Scientist: The target is a helix-turn-helix transcriptional regulator from Phaeodactylibacter sp., and the binder is a nanobody.

Target sequence: MPKTGRLLLKPLAQAKGLKAKDIARHCDVSLTTVKMWYVHTRRPSIGHLIQLSELLDCTIDELFEDSTDKDE

Starting nanobody: QVQLVESGGGLVQSGDSLRLSCTASGRTAGIAYNGWYRQAPGKRRELVADIWSSGRINYADSVKGRFTISRDNTKDTVYLQMNSLKPEDTAVYYCNAVYKRLAKLYWGKGTQVTVSS

Predicted starting complex, target first:
């Protein structure tokens, strides 16, 4: 059974110099919601994943750790 | 534990080229993101170029057409080819990386690039 990896939002945002406020504003969510995404107590909706991928200029797959060694 | 080591910096003249390398050592686990950043004295660190696992590449406007980022996954190495260097490119250049299975941001210690006029 494939495993869904953890969200890489926090390290990717930090790499690009994006603060939690910037993410909250872009996704129109609370700062608390972004922090829950950071610590994996809540997963973004599909709509929010699209917004995050746009903000980070990446694909949705790149937002997640690779837990299955998928065939690229 | 992953360590990133930059190399290829130095003192050059305006118009010269340099190629920076950033090699990961230790156990890496699928690259998600590599970035090159720079920080000049008295300035904030800024993005120069990055490359994603998909092959997507972004450049800062100030370096477009002069700098090229590339990656060799077999060597766990990301490169920054810097052509037509200008004095304003003078900075410490840092690489970073995010790895898919480690879910963590790593930074190199930096390499100095100095461009004299």
């Amino acid at each position: 059974m494939p495993k869904t990896g953890r969200l890489l939002l926090k390290p990717l945002a930090q790499a690009k110099g994006l603060k939690a406020k910037d993410i909250a504003r872009h996704c129109d969510v609370s700062l608390t919601t972004v922090k829950m995404w950071y610590v994996h107590t809540r997963r973004p909706s599909i709509g929010h994943l699209i917004q995050l991928s746009e903000l980070l200029d990446c694909t949705i797959d790149e937002l997640f750790e690779d837990s299955t060694d998928k065939d690229e | 534990q992953v360590q990133l080591v930059e190399s290829g910096g130095g003192l050059v003249q305006s118009g010269d080229s340099l190629r920076l390398s950033c090699t990961a050592s230790g156990r890496t686990a699928g690259i998600a993101y590599n970035g090159w950043y720079r920080q000049a004295p008295g300035k904030r660190r800024e993005l120069v170029a990055d490359i994603w696992s998909s092959g997507r590449i972004n450049y800062a406007d100030s370096v477009k057409g002069r700098f090229t980022i590339s990656r060799d996954n077999t060597k766990d190495t990301v490169y920054l080819q810097m052509n037509s260097l200008k004095p304003e490119d003078t900075a410490v250049y840092y690489c970073n990386a995010v790895y898919k299975r480690l879910a963590k941001l790593y930074w190199g210690k930096g390499t100095q690039v100095t461009v004299s006029s």

Where is the site?

Colleague: It spans a helical patch around the target's Pro11, Leu12, Ala15 and Lys16, the nearby Asp57, Cys58 and Glu62, and the acidic tail. Every structure and binding outcome here is computed, not measured. Numbering is sequential along each chain, with no antibody scheme. Each step modifies the template, meaning the best design so far.

Scientist: Should Ala32Phe with Leu105Asp bind worse than the starting template?

Colleague: Yes, it is predicted to be far worse. Leu105 in CDR3 rests against the target's Pro11, Gln14 and Ala15, while Ala32 in CDR1 only grazes target Leu8. The variant has no reliable placement. A charge may suit that largely nonpolar patch poorly, but either substitution could be responsible.

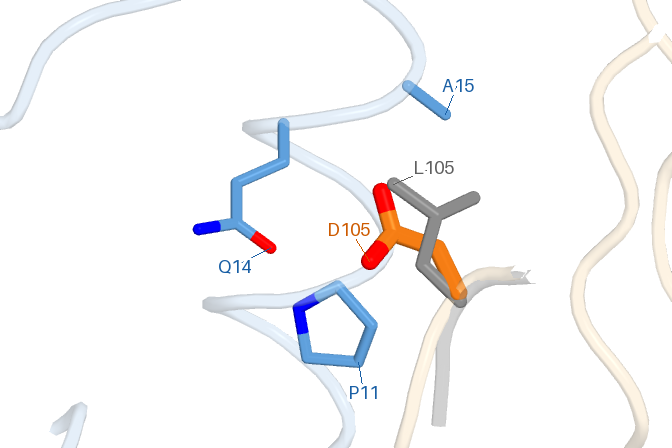
Leu105Asp beside target Pro11, Gln14 and Ala15, with the old side chain gray, the new one orange and target residues blue. Only one of the repeated predictions is pictured each time, with dashes for its possible hydrogen bonds; the text counts only contacts that most of the models share.

Scientist: Does binding rise after Ser53Phe?

Colleague: No, predicted binding stays flat. Both side chains at this CDR2 position merely brush target Glu62. Binder Arg101 gains a salt bridge to target Asp66, without evident benefit.

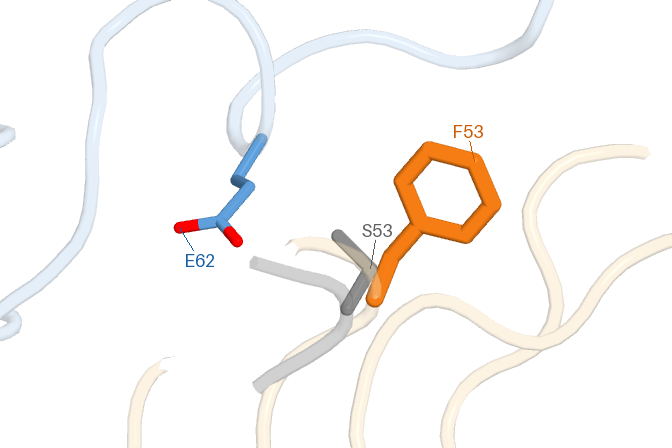
Ser53Phe beside target Glu62.

Scientist: How does Arg56Trp affect recognition?

Colleague: Predicted recognition suffers greatly. Arg56 in CDR2 forms a salt bridge with target Asp57 and a hydrogen bond to its backbone. The variant cannot be placed with confidence, perhaps because a bulky, rigid ring fits poorly here.

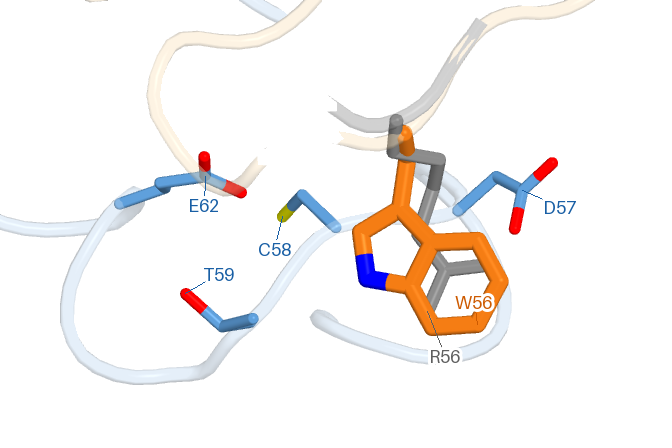
Arg56Trp laid onto the template's pose, with target Asp57, Cys58, Thr59 and Glu62.

Scientist: Is Leu105Asn a stronger or weaker binder?

Colleague: Weaker, by prediction, and its pose is uncertain. Asparagine is neutral and close to leucine in size, which suggests that the patch at target Pro11 and Ala15 prefers a hydrophobic partner.

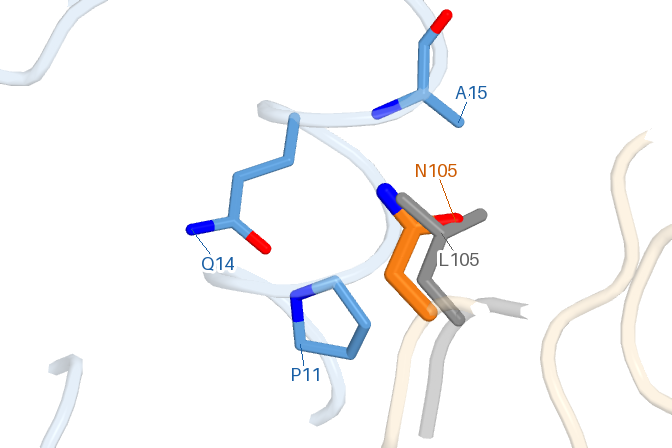
Leu105Asn beside target Pro11, Gln14 and Ala15.

Scientist: Should Ser54Tyr with Arg101Tyr bind worse?

Colleague: No, it is expected to bind about the same. Tyr54 in CDR2 loses serine's side-chain hydrogen bond to target Glu62, keeps the backbone one, and lies against target Asp61 and Glu62. Position 101 in CDR3 only skims the tail either way. Binder Asn58 gains a hydrogen bond to the backbone of target Asp57. The starting design remains the template.

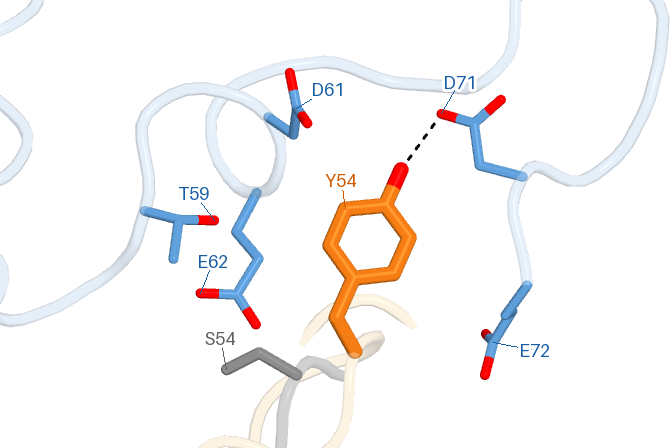
Ser54Tyr with target Thr59, Asp61 and Glu62.

Scientist: Does binding rise after Trp52Phe with Arg56His?

Colleague: Yes, predicted binding rises, and this becomes the template. Phe52 in CDR2 keeps tryptophan's contacts with target Leu12, Cys58 and Glu62. His56 gives up arginine's bonds to target Asp57, instead leaning on Cys58 and hydrogen-bonding to Glu62. Binder Asn58 picks up the backbone of target Asp57. Smaller rings may fit more comfortably, though neither substitution can be credited alone.

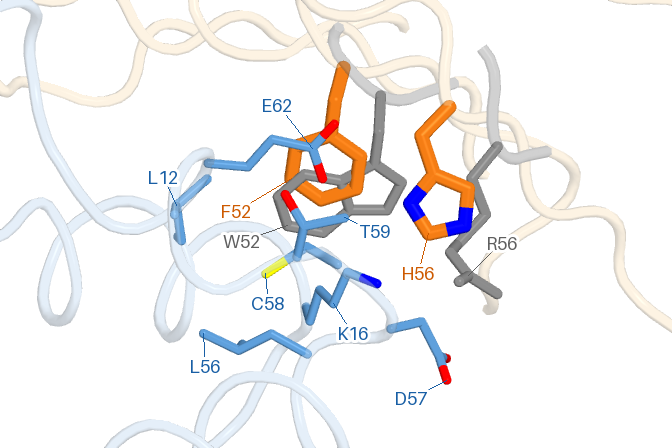
Trp52Phe and Arg56His with target Leu12, Asp57, Cys58 and Glu62.

Scientist: What does His56Tyr do to recognition?

Colleague: It suffers badly in the prediction. Histidine's contacts with target Cys58 and Glu62 give way to an unresolved pose. Together with the tryptophan result, this suggests limited room for large aromatics.

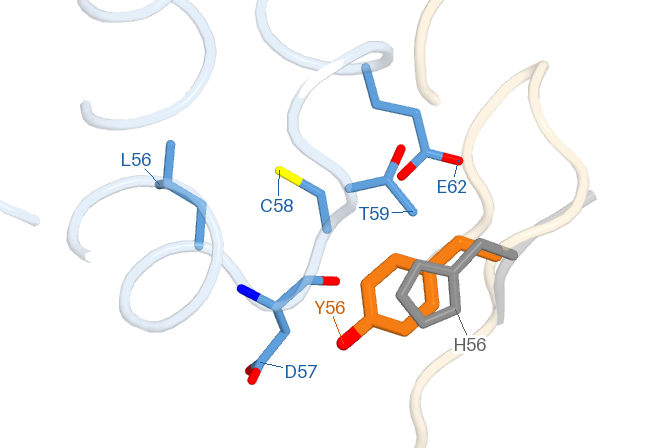
His56Tyr laid onto the template's pose, with target Asp57, Cys58 and Glu62.

Scientist: Is Phe52Arg with His56Ser stronger or weaker?

Colleague: Much weaker, as modelled, with no dependable pose. Both rings that meet target Cys58 and Glu62 are gone, and a charged group replaces the one against target Leu12. Lost packing is a plausible cause, but this step cannot apportion it.

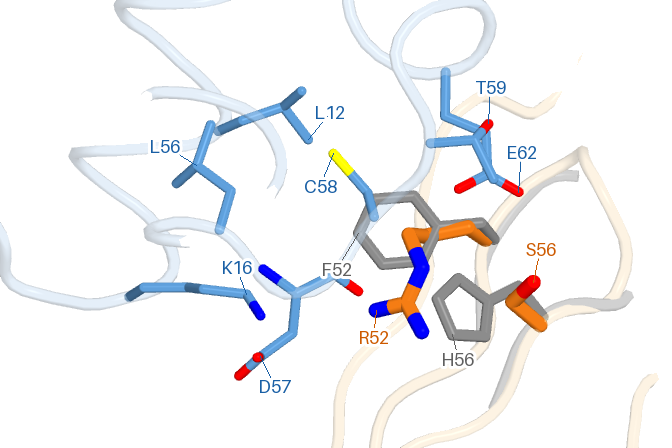
Phe52Arg and His56Ser laid onto the template's pose, with target Leu12, Cys58 and Glu62.

Scientist: Should Ala103Gln bind worse than the template?

Colleague: No, it is predicted to bind far better, and it is carried forward. Alanine in CDR3 hardly reaches target Arg6, Leu8 and Pro11. Glutamine lies along the target's Arg6 and hydrogen-bonds to its His40 and Glu65. The longer side chain, with an amide that can both donate and accept, seems well matched to this polar edge.

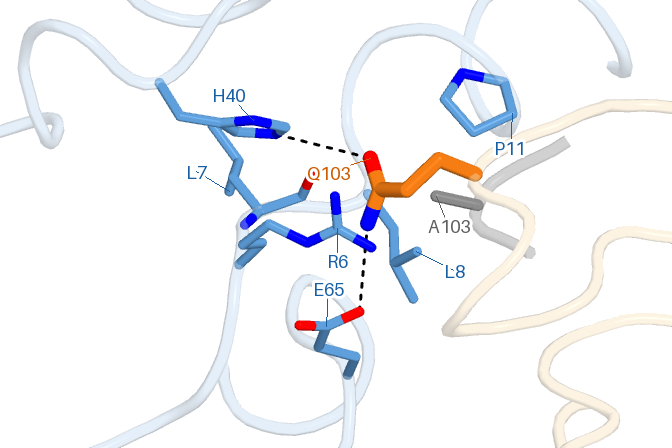
Ala103Gln with target Arg6, His40 and Glu65.

Scientist: Does binding rise after Asn34Met?

Colleague: Yes, it rises in the prediction, so Met34 joins the template. Neither residue at this CDR1 position keeps a steady contact with the target. Elsewhere, binder Ser53 gains hydrogen bonds to target Asp69 and the Lys70 backbone, and framework Lys75 also bonds to that backbone, while binder Tyr33 leaves target Ala15. The effect looks indirect, possibly through loop shape, but the contacts do not show how.

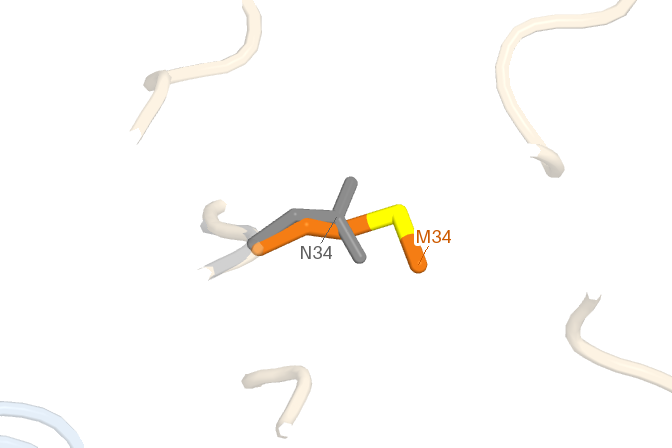
Asn34Met, with no target residue close enough to draw.

Scientist: How is recognition affected by Ala29Ser with Gln103Ala?

Colleague: Predicted recognition suffers greatly. Position 29 in CDR1 has no lasting target contact either way. Restoring Ala103 removes the bonds to target His40 and Glu65, and binder Lys75 also lets go of target Lys70. Given glutamine's earlier effect alone, its loss is the likely cause.

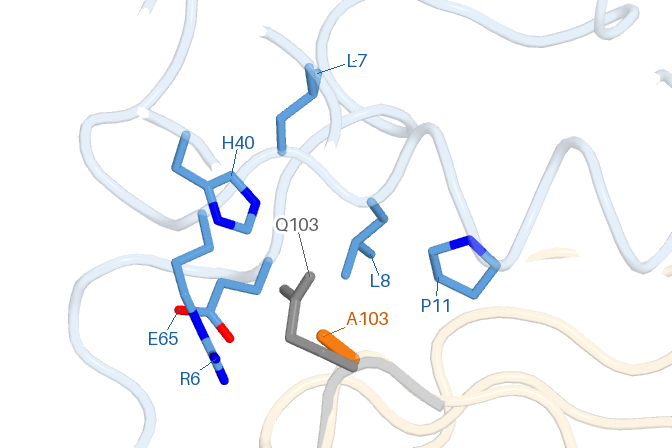
Gln103Ala with target Arg6, His40 and Glu65.

Scientist: Is Asp50Ser with Phe52Leu stronger or weaker?

Colleague: Far weaker, by prediction. Asp50 in CDR2 forms a salt bridge with target Lys16, which serine cannot replace. Leu52 retains target Glu62 but loses Leu12 and Cys58. Binder Tyr33 and Tyr37 also come off target Lys16, and new hydrogen bonds to target Asp57 apparently cannot compensate. Both charge pairing and ring packing may matter.

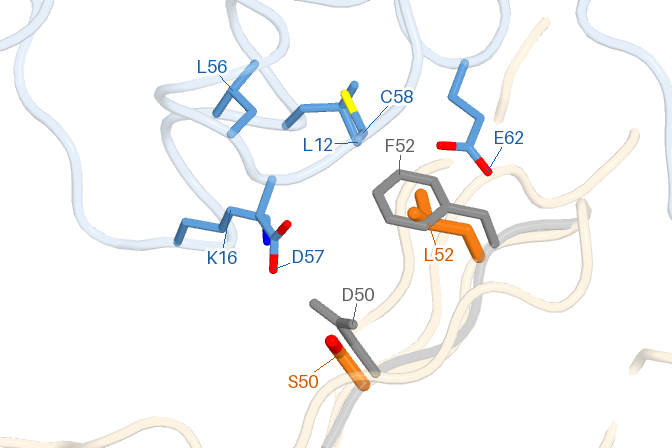
Phe52Leu and Asp50Ser with target Leu12, Lys16, Cys58 and Glu62.

Scientist: Should Arg101Lys bind worse?

Colleague: No, predicted binding is about the same, and the template keeps arginine. Both residues hydrogen-bond to target Arg6 through their own backbone, which probably explains why the side chain matters little.

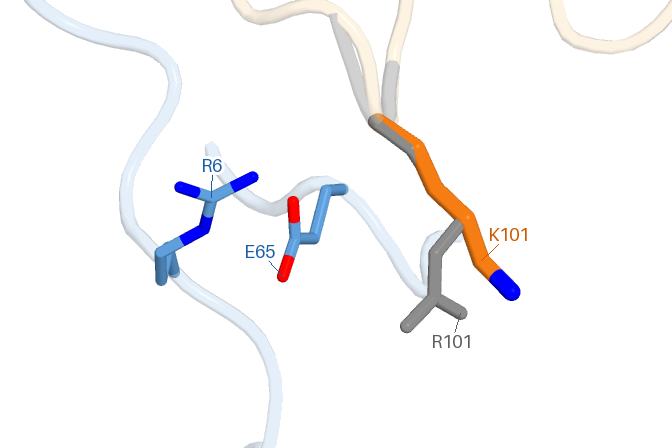
Arg101Lys with target Arg6 and Glu65.

Scientist: Does binding rise after Phe52Ala?

Colleague: No, computed binding falls sharply, and no convincing pose emerges. A methyl group presumably cannot fill the ring's place against target Leu12, Cys58 and Glu62. Here the loss belongs to position 52 alone.

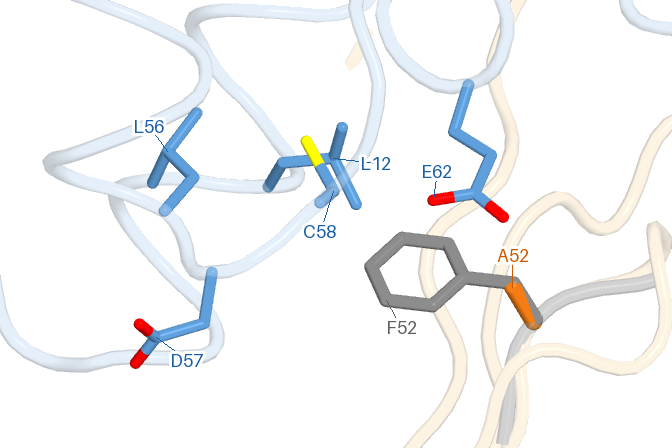
Phe52Ala laid onto the template's pose, with target Leu12, Cys58 and Glu62.

Scientist: What happens to recognition with Asp50Asn and Gly55Asn?

Colleague: It is predicted to suffer. Asn50 resembles aspartate in shape but lacks its charge, and the salt bridge to target Lys16 disappears. Position 55, also in CDR2, loses a faint contact with target Lys70. Binder Tyr33 shifts from target Lys16 to Ala15, whose backbone loses a bond from binder Asn96. The missing charge is a reasonable suspect, though it is not isolated.

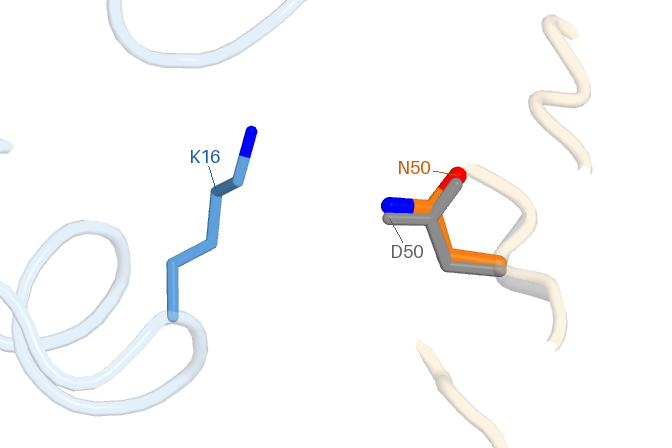
Asp50Asn beside target Lys16.

Scientist: Is Asn58Leu stronger or weaker?

Colleague: Weaker, as modelled. Asn58 in CDR2 hydrogen-bonds to the backbone of target Asp57, whereas leucine can only rest against that residue. Binder Lys75, Asn96 and Lys100 also lose hydrogen bonds, so the amide may help seat the wider interface.

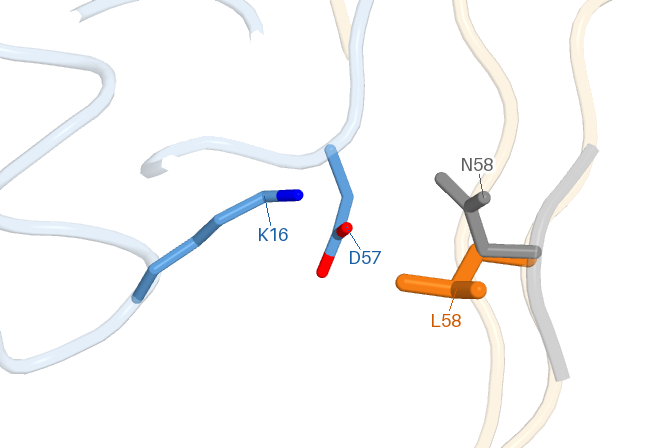
Asn58Leu with target Lys16 and Asp57.

Scientist: Should Ser53Arg bind worse?

Colleague: Yes, far worse in the prediction. Arginine makes a salt bridge with target Asp69, but serine's backbone-to-backbone bond with target Lys70 is lost, as are the bonds from binder Lys75 to target Lys70 and binder Lys100 to target Ser67. The long side chain may displace the tail. Phenylalanine's neutral result comes from an earlier template, where position 53 has no such bonds to lose.

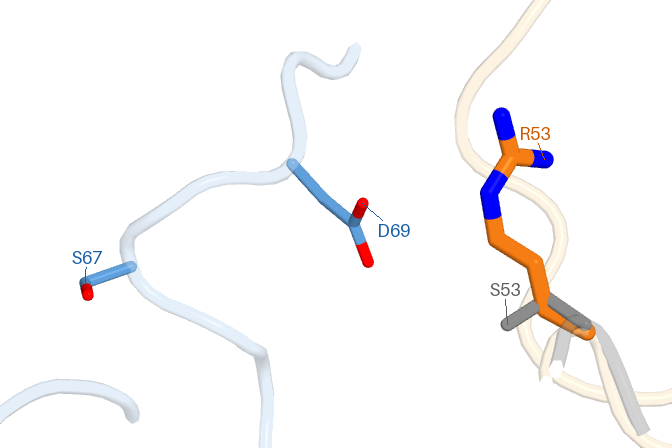
Ser53Arg with target Ser67 and Asp69.

Scientist: Does binding rise after Tyr33Ala?

Colleague: No, predicted binding falls steeply. Tyr33 in CDR1 covers target Leu12 and Lys16, and alanine keeps neither contact. Binder Tyr37 also loses target Lys16, and binder Ser53 releases the tail, suggesting that the ring supports contacts beyond its own.

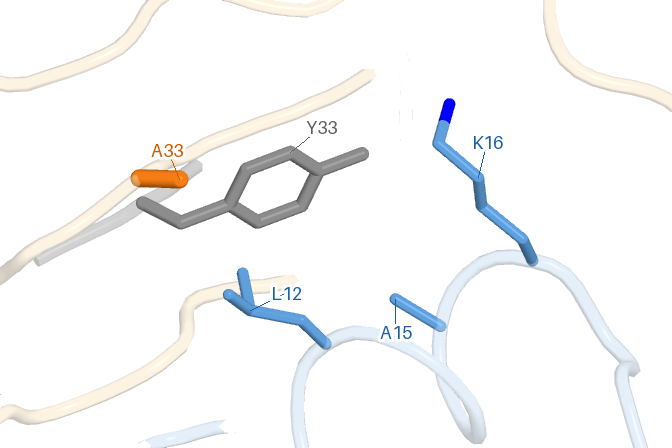
Tyr33Ala with target Leu12, Ala15 and Lys16.

Scientist: Which design is best overall?

Colleague: The one carrying Asn34Met, Trp52Phe, Arg56His and Ala103Gln. It is predicted to bind far better than the start, with a confidently modelled interface.

Final sequence: QVQLVESGGGLVQSGDSLRLSCTASGRTAGIAYMGWYRQAPGKRRELVADIFSSGHINYADSVKGRFTISRDNTKDTVYLQMNSLKPEDTAVYYCNAVYKRLQKLYWGKGTQVTVSS

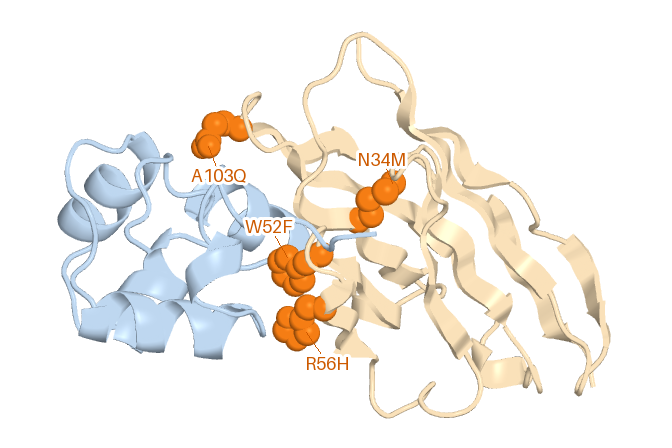
The whole final complex, with the target pale blue, the binder pale orange and side chains that differ from the start as orange spheres.

Scientist: So what does this target want from a binder?

Colleague: The predictions favor a hydrophobic center, with binder aromatics Tyr33 and Phe52 around target Leu12, and binder Val98 and Leu105 against target Pro11. Around it they favor well-placed polar groups: an acid at binder position 50 for target Lys16, histidine at 56 for target Glu62, asparagine at 58 for the backbone of target Asp57, and glutamine at 103 for target His40 and Glu65. Binder Met34 seems to help indirectly, and alongside it a small serine at 53 suits the target's tail.

Binder positions 54 and 101 tolerate the substitutions tried. The predictions argue against stripping the rings from 33 or 52, or placing large aromatics at 56, polar residues at 105 or leucine at 58, and probably against neutralizing 50. They also disfavor arginine at 53, where a new salt bridge comes at the expense of the surrounding hydrogen bonds.